# Design review: an antibody Fv against a cyanobacterial AIG2-like protein

The target was a gamma-glutamylcyclotransferase AIG2-like domain-containing protein from Cyanobacteriota.

Target sequence: MFQSNDPDAQASTNGPAQPPKSQRQPRRDKIRVLLYGSLEGIDRNIKQLHTLNYADAGNWSDPIPTGRLGEWMVITTKHLLIE

Starting Fv, with each chain numbered sequentially: VH: EVQLVQSGAEVKKPGSSVKVSCKASGYTPALLDAHWVRQAPGQGLEWIGEILTNDGYTNYNQKFKDRATLTVDKSTSTAYMELSSLRSEDTAVYYCAREYLEITEVIEQIIWGQGTLVTVSS VL: DIQMTQSPSSVSASVGDRVTITCKASQGIGNNLAWYQQKPGKSPKLLIYAASNLASGVPSRFSDSGSGTDFTLTISSLQPEDFATYFCQQDYSDISTFGGGTKVEIK

Here is the predicted structure of the unmutated complex.
């Protein structure tokens, strides 16, 4: 989710200085991962990412046509612990 | 074109449970997280929790962690919130809000359901 | 939990007035702040996300300033349709919280 979980707002914008890492509470962040390609290419990449332990093959959306000929998109969300 | 339709108003007795549904309809290419928020009469908004559609991961407001259960049914595009051990102070309008990905611009959007009034009275 | 303190709790203003609403977080949240508008009997509507970005279709008279702990929503020229209650929300921590709300009444 881009709007409410934008980590760049903490690091790159003009907010007040964050406490040192050792004093900050850990938080979880959401990372959206999108794959664009043919159905076959997407399927192969999902399987490769599963083998690499990057993302579970079952956690991707169904393929969605992008409107361009032969092009599809899938999305998954990763929940990451930041510190 | 995406709409969230919540189940109808409910009247419940103290000690019982309620399960509110939130169904996405229309063209819904990539539904993402579902959030639940409540609002007691004349009061502000209170976040109950969230559930991620892809893997069912949940986060709960500590106030509700022992009584609330969030689930999703991907096959029907429906999110559910169940609240147990109801008390009169649980009387509120319960809202679902869902994030979704708008494909043509690749922009995440959020849409809210119409709300479900749950009244807890003896 | 991160406490969000909103002020004032209500304001009465005339059409054309500049209205400001403040929201203070109990700890730094960077720019992980959203503003919502809620009209009577309706669900909330997102106005601003990530502390500075107008949501689609929101008029340019709405703006936010601030970061970290102190945030201000500004309506530069109040219109009759802006009669509503406004809420801030942080989504920095795992548990999101809302401010108490500010009711804007148009005289």
């Amino acid at each position: 989710m881009f709007q409410s979980n934008d980590p760049d707002a903490q690091a790159s914008t003009n907010g007040p200085a964050q406490p040192p890492k050792s004093q900050r509470q850990p938080r979880r962040d959401k990372i959206r991962v999108l794959l664009y390609g043919s159905l076959e290419g997407i399927d192969r990449n999902i399987k490769q990412l599963h083998t690499l332990n990057y993302a579970d093959a079952g956690n991707w959306s169904d393929p969605i046509p992008t409107g361009r000929l032969g092009e599809w998109m899938v999305i998954t969300t990763k929940h990451l612990l930041i510190e | 074109e995406v709409q969230l339709v919540q189940s109808g108003a409910e009247v419940k007795k103290p000690g019982s449970s309620v399960k509110v549904s939130c169904k996405a309809s229309g063209y819904t290419p990539a539904l993402l997280d579902a959030h639940w928020v409540r609002q007691a009469p004349g009061q502000g908004l209170e976040w109950i929790g969230e559930i991620l559609t892809n893997d069912g991961y949940t986060n709960y407001n500590q106030k509700f962690k022992d009584r609330a259960t969030l689930t999703v049914d991907k096959s029907t595009s429906t999110a559910y919130m169940e609240l147990s051990s109801l008390r009169s102070e649980d009387t509120a309008v319960y809202y679902c809000a869902r994030e979704y990905l708008e494909i043509t611009e690749v922009i995440e959007q959020i849409i809210w359901g119409q709300g479900t009034l749950v009244t807890v009275s003896s | 939990d991160i406490q969000m303190t909103q002020s004032p709790s209500s304001v009465s203003a005339s059409v054309g007035d500049r209205v400001t609403i403040t929201c203070k977080a109990s700890q730094g949240i960077g720019n992980n702040l959203a503003w919502y508008q809620q009209k009577p009997g309706k669900s909330p509507k997102l106005l601003i996300y990530a502390a500075s970005n107008l949501a689609s279709g929101v008029p340019s008279r709405f703006s936010d300033s601030g970061s970290g702990t102190d945030f201000t929503l500004t309506i530069s020229s109040l219109q009759p349709e802006d009669f509503a209650t406004y809420f801030c929300q942080q989504d920095y921590s795992d548990i999101s919280t809302f401010g108490g709300g500010t009711k804007v009444e148009i005289k």

All structures and binding outcomes here were predicted, not measured.

## Heavy Leu110, light Thr95

The first variant put leucine in place of heavy Ile110 and threonine in place of light Ile95, neither of which had steady target contact. Upon these mutations, the modelled complex formed more readily, and the variant became the template. The new residues made no steady contact either, so the benefit was probably indirect: the pose shifted, and heavy Glu50 gained a salt bridge to target Arg28.

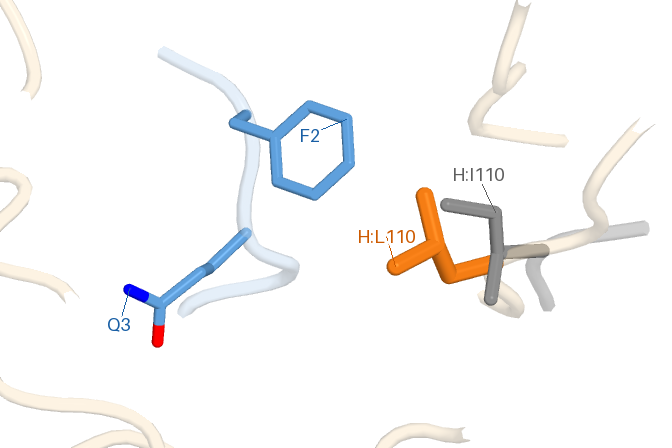
Leucine (orange) in place of heavy Ile110 (gray), with target Phe2 and Gln3 (blue). Here and below, any dashes link polar atoms that lie close in one sampled model; the discussion ignores those that don't recur across predictions.

## Heavy Phe32, Asn57 and Ser59, light Phe92

Phenylalanine replaced both heavy Leu32, which lay against target Arg32 and Ile75, and light Tyr92, which held target Pro26, Arg27 and the Arg28 backbone. Asparagine replaced heavy Tyr57, on target His79, and serine replaced heavy Asn59, near target Arg28. Against the template, predicted binding was weaker. Heavy Phe32 kept its partners, but packing on target His79 and Pro26 diminished, and either loss may have mattered.

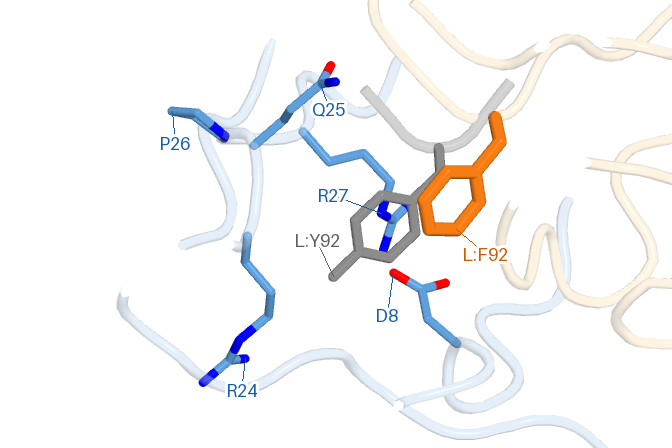
Phenylalanine in place of light Tyr92, with target Gln25, Pro26 and Arg27.

## Heavy Asp54, light Phe92

Aspartate replaced heavy Asn54, which hydrogen-bonded to target Thr76 and the Thr77 backbone, and phenylalanine again replaced light Tyr92. According to the model, the pair likely diminished binding greatly. No reliable pose emerged to explain why.

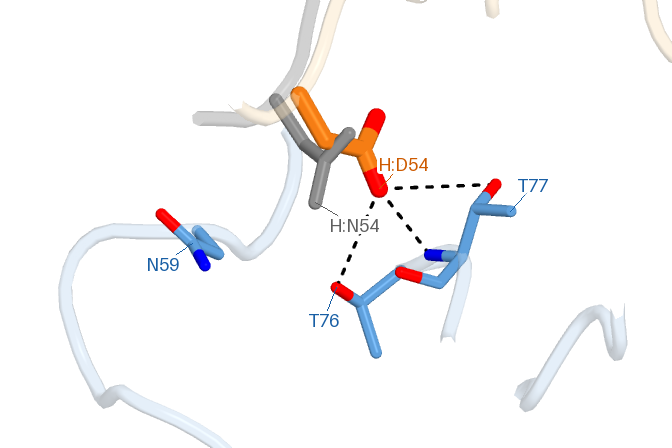
Aspartate in place of heavy Asn54, with target Asn59, Thr76 and Thr77.

## Heavy Glu104

With glutamate in place of heavy Thr104, which had no lasting target contact, the modelled complex formed about as readily. The glutamate only grazed target Thr66, apparently too little to matter, and was not kept.

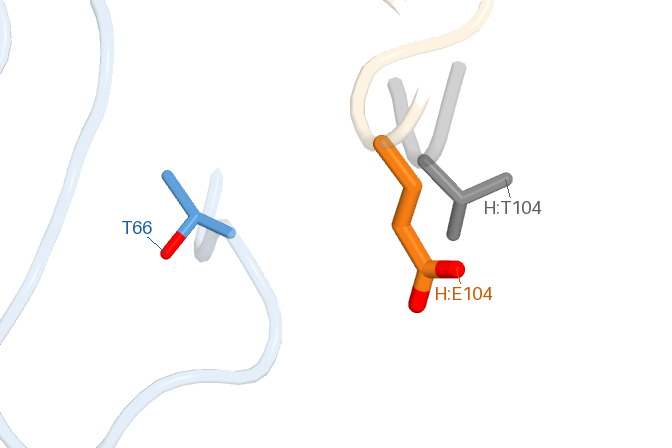
Glutamate in place of heavy Thr104, with target Thr66.

## Heavy Tyr33 and Thr106

Tyrosine replaced heavy Asp33, salt-bridged to target Lys30 and Arg32, and threonine replaced heavy Val106, which brushed target Leu34 and Tyr36. The variant was predicted to bind more weakly than the template. The tyrosine hydrogen-bonded to target His79 and the threonine to target Tyr36, seemingly too little to offset the lost salt bridges and heavy Asn54 contacts.

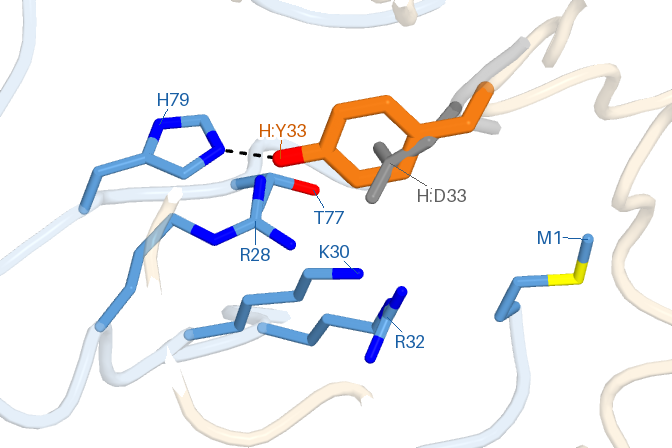
Tyrosine in place of heavy Asp33, with target Lys30, Arg32 and His79.

## Heavy Ala33

Alanine in place of heavy Asp33 changed that salt-bridging residue alone. By the model's account, it likely diminished binding. Alanine scarcely reached target Lys30, suggesting that this basic patch needed a negative charge opposite it.

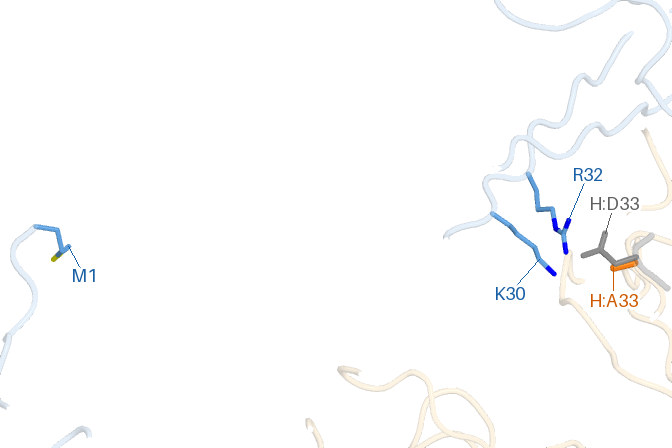
Alanine in place of heavy Asp33, with target Lys30 and Arg32.

## Heavy Gly55

Glycine went in place of heavy Asp55, which skimmed target Asn59 and His79. The predicted complex formed more readily, and this variant became the template. Heavy Asn54 moved from target Thr76 and Thr77 to Trp60 and Ser61, while heavy Asp33 gained a hydrogen bond to target His79. Glycine itself touched little, so its flexibility perhaps let the loop resettle.

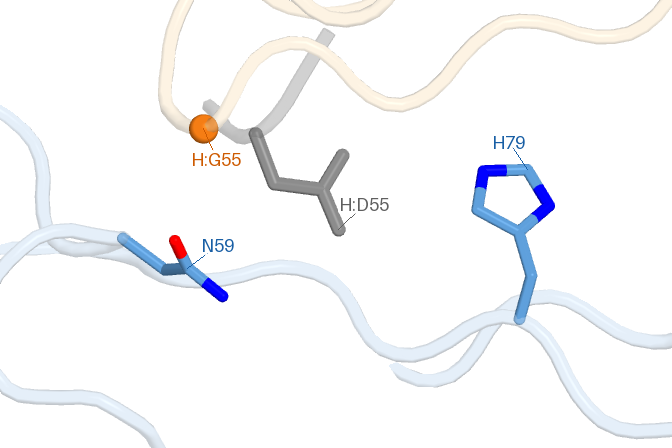
Glycine in place of heavy Asp55, with target Asn59 and His79.

## Heavy Ser33, Tyr55 and Asn101, light Glu92

Serine replaced heavy Asp33, bonded to target Lys30, Arg32 and His79, and glutamate replaced light Tyr92, on target Pro26 through Arg28. Tyrosine replaced heavy Gly55, near target Gly58, and asparagine replaced heavy Leu101, near target Leu34, Met73 and Ile75. Computed binding was far weaker than the template's. No dependable pose was found, though losing heavy Asp33 plausibly contributed.

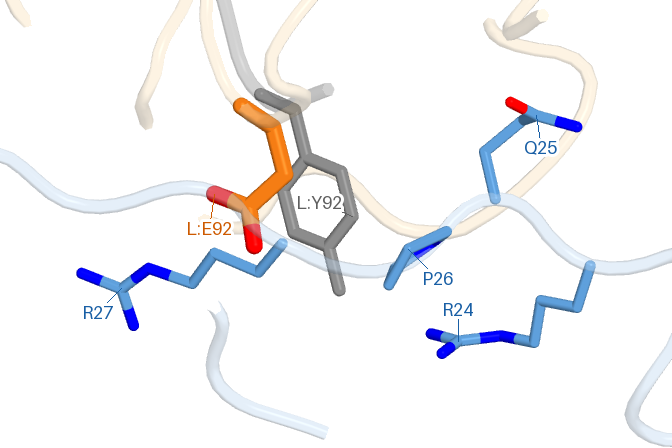
Glutamate in place of light Tyr92, laid onto the template's pose, with target Arg24 through Arg27.

## Heavy Tyr59, light Asn92

Tyrosine replaced heavy Asn59, which grazed target Arg28, and asparagine replaced light Tyr92, on target Pro26 through Arg28. The model indicated that these likely diminished binding sharply. Heavy Tyr59 met target His79, but heavy Asp33 and Tyr57 lost it, and light Asn92 hardly reached target Arg27. Either disruption could have been responsible.

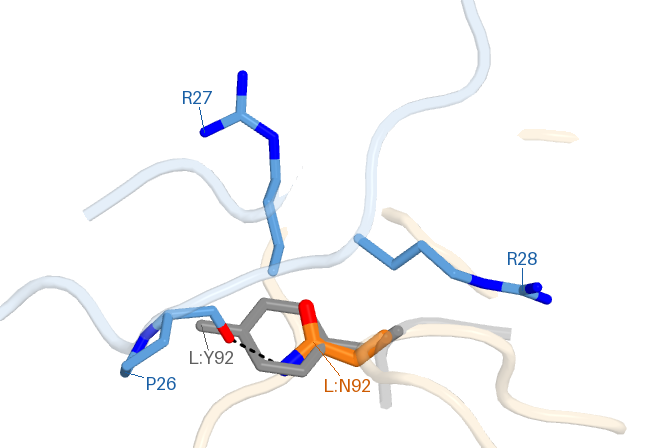
Asparagine in place of light Tyr92, the template laid onto the new pose, with target Pro26 through Arg28.

## Heavy Asp59, light Arg93

Aspartate replaced heavy Asn59 and arginine replaced light Ser93, both marginal neighbours of target Arg28. Upon these mutations, the modelled complex formed less readily. The arginine hydrogen-bonded to the backbone of target Gln25 and Pro26, but heavy-chain contacts lost at target Ser61, Thr66 and His79 may have outweighed that.

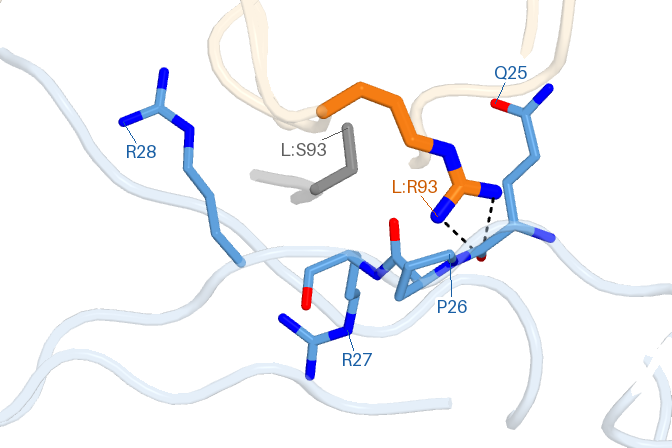
Arginine in place of light Ser93, with target Gln25 through Arg28.

## Heavy Leu54

Leucine went in place of heavy Asn54, which rested on target Trp60 and Ser61. Relative to the template, predicted binding was weaker. Leucine added target Asn59 to those contacts, but heavy Asp33 lost its bond to target His79. This largely polar target loop may prefer a polar partner.

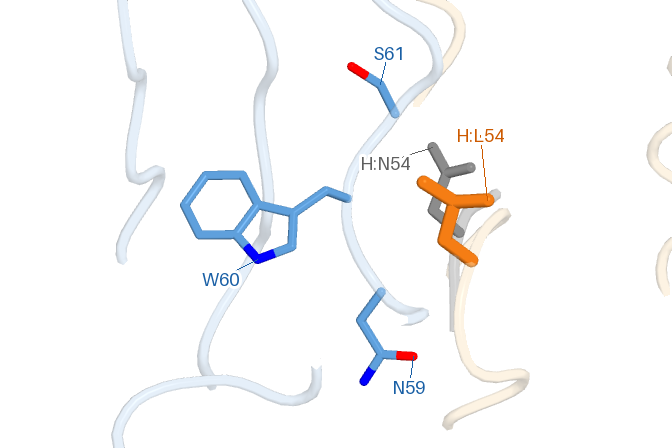
Leucine in place of heavy Asn54, with target Asn59, Trp60 and Ser61.

## Heavy Phe52, Ser55, Ser109 and Ile110

Phenylalanine replaced heavy Leu52, on target Thr77 and His79, and serine replaced heavy Gly55, near target Asn59. At positions without steady contact, serine replaced heavy Gln109 and isoleucine replaced heavy Leu110. In the model, this set likely diminished binding greatly. Heavy Phe52 reached target Lys30, while heavy Asp33 lost target His79. Crowding, or undoing earlier mutations, might explain the result.

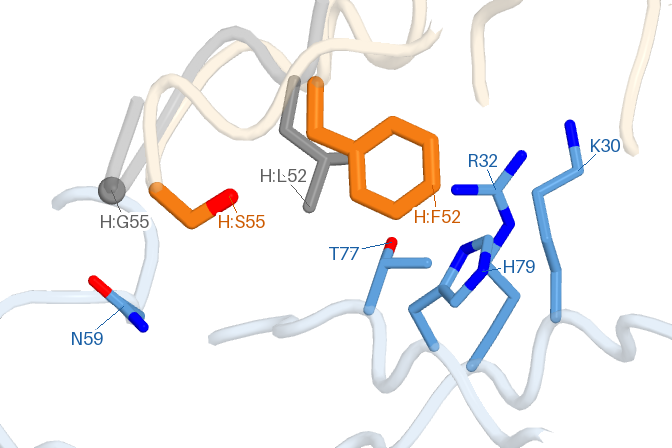
Phenylalanine and serine in place of heavy Leu52 and Gly55, with target Lys30, Asn59 and His79.

## Heavy Tyr101, light Tyr91

Tyrosines replaced heavy Leu101, which skimmed target Leu34, Met73 and Ile75, and light Asp91, near target Arg28. The predicted complex formed less readily. Heavy Tyr101 settled onto that hydrophobic patch, whereas light Tyr91 found no steady partner. Removing an acid near the target's basic stretch was a possible cost.

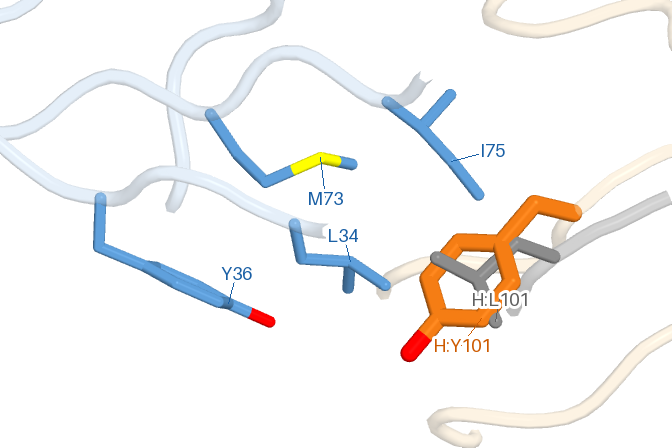
Tyrosine in place of heavy Leu101, with target Leu34, Met73 and Ile75.

## Heavy Asp54

Aspartate alone went in place of heavy Asn54, on target Trp60 and Ser61. Variant and template were predicted to bind about equally, so the template stayed. The similarly sized, polar aspartate kept both contacts. Its earlier poor showing may have reflected the accompanying light Phe92, or the older pose against the target Thr77 backbone.

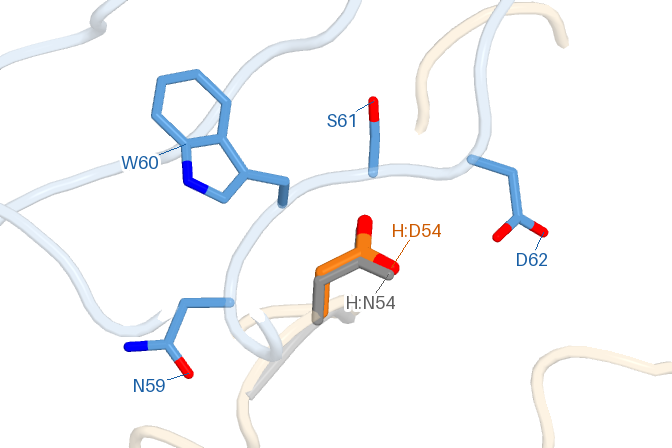
Aspartate in place of heavy Asn54, with target Asn59 through Asp62.

## Heavy Val30, Asp52 and Val103, light Pro96

Valines replaced heavy Ala30, which grazed target Ile64, Met73 and Ile75, and heavy Ile103, on target Ile64 and Thr66. Aspartate replaced heavy Leu52, on target Thr77 and His79, and proline replaced light Ser96, which lacked steady contact. The model suggested that these likely enhanced binding, and all entered the template.

Both valines lay against target Ile64, heavy Asp52 kept target His79, and light Pro96 met target Arg28. Better nonpolar packing perhaps outweighed the salt bridges lost from heavy Asp33 to target Arg32 and from light Asp94 to target Arg28. No single mutation could be credited.

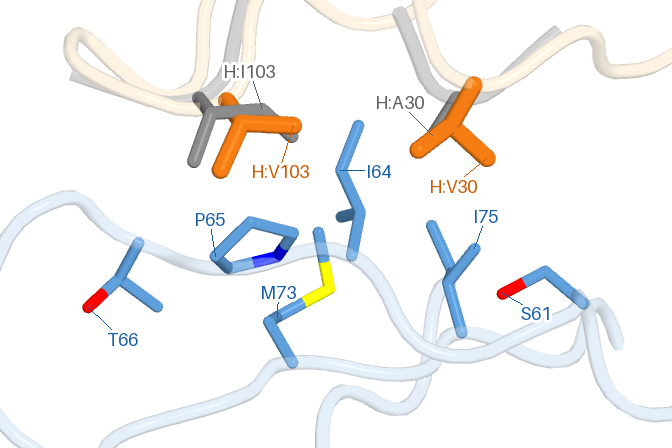
Valines in place of heavy Ile103 and Ala30, with target Ile64, Met73 and Ile75.

## Heavy Asn57 and Met106, light Gln32 and Val92

Asparagine replaced heavy Tyr57, on target His79, and methionine replaced heavy Val106, near target Leu34. Glutamine replaced light Asn32, near target Arg27, and valine replaced light Tyr92, on target Pro26 through Arg28. The modelled complex formed far less readily. Valine kept the backbone bond but lost target Pro26, and heavy Asn57 left target His79, pointing to the missing aromatic rings as a possible cause.

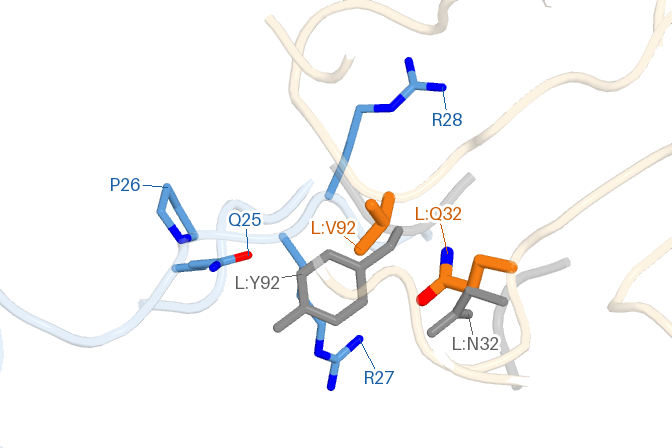
Valine and glutamine in place of light Tyr92 and Asn32, with target Gln25 through Arg28.

## Heavy Ile106, light Asn92

Isoleucine replaced heavy Val106, which brushed target Leu34 and Tyr36, and asparagine again replaced light Tyr92, on target Pro26 through Arg28. Predicted binding was weaker than the template's. Isoleucine pressed against target Leu34, but light-chain contacts with target Gln25 and Pro26 fell away, probably for want of the tyrosine.

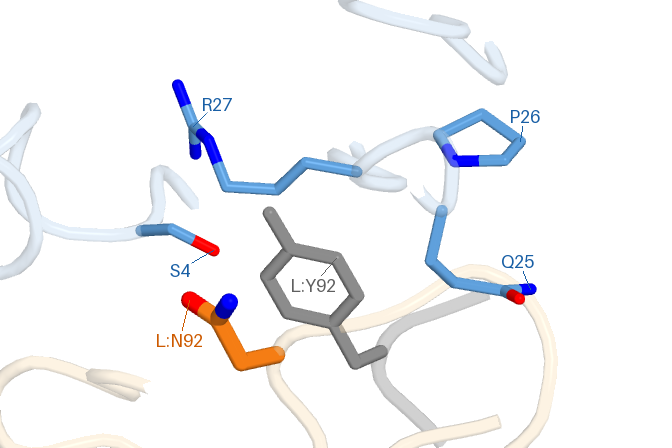
Asparagine in place of light Tyr92, with target Gln25, Pro26 and Arg27.

## Heavy Tyr101

Tyrosine alone went in place of heavy Leu101, which lightly touched target Leu34, Met73 and Ile75. According to the model, it likely had little effect on binding, and it was not kept. Fuller contact with that patch brought no evident benefit. This cast suspicion on light Tyr91 in the earlier pairing, although the templates differed.

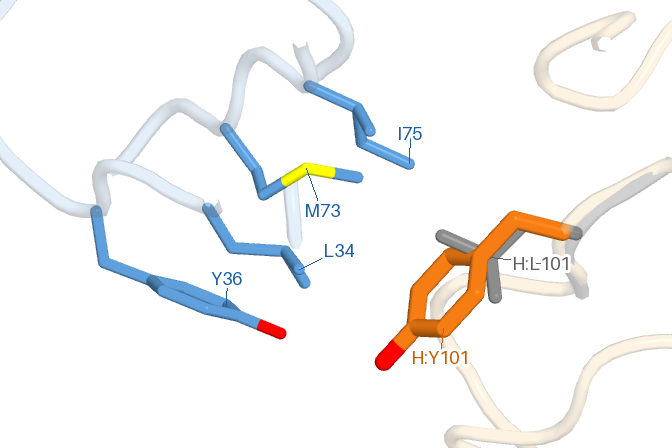
Tyrosine in place of heavy Leu101, with target Leu34, Tyr36, Met73 and Ile75.

## The mutations carried forward

The best design carried heavy Val30, Asp52, Gly55, Val103 and Leu110 with light Thr95 and Pro96. It was predicted to bind far better than the start, with moderate confidence in its interface.

Final sequence: VH: EVQLVQSGAEVKKPGSSVKVSCKASGYTPVLLDAHWVRQAPGQGLEWIGEIDTNGGYTNYNQKFKDRATLTVDKSTSTAYMELSSLRSEDTAVYYCAREYLEVTEVIEQLIWGQGTLVTVSS VL: DIQMTQSPSSVSASVGDRVTITCKASQGIGNNLAWYQQKPGKSPKLLIYAASNLASGVPSRFSDSGSGTDFTLTISSLQPEDFATYFCQQDYSDTPTFGGGTKVEIK

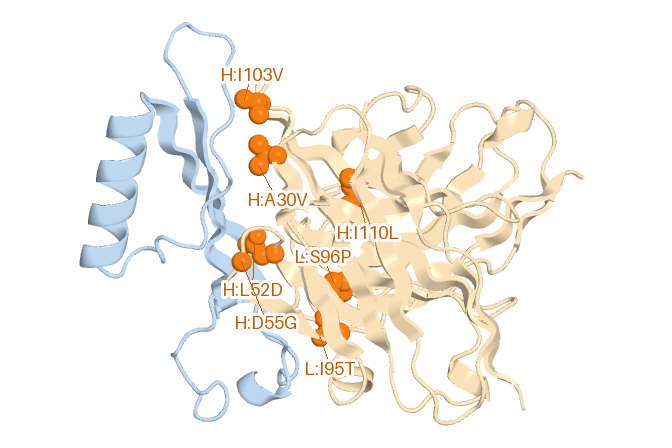
The final complex, with the target pale blue, the binder pale orange and mutated side chains as orange spheres.

The predictions favored acids opposite target Arg28, Lys30 and Arg32, supplied by heavy Asp33, Glu50, Glu99 and Glu108. Aliphatic heavy Val30, Leu32 and Val103 covered target Ile64, Met73 and Ile75. Tyrosine appeared to suit heavy position 57, against target His79, and light position 92, against target Pro26 and Arg27. Beside the target's Trp60 loop, the model favored a small polar residue at heavy 54 and glycine at heavy 55.

The predictions argued against removing the heavy Asp33 charge or putting leucine at heavy 54. Every variant lacking light Tyr92 also fared worse, though none changed it alone. Larger side chains often added contacts without improving predicted binding.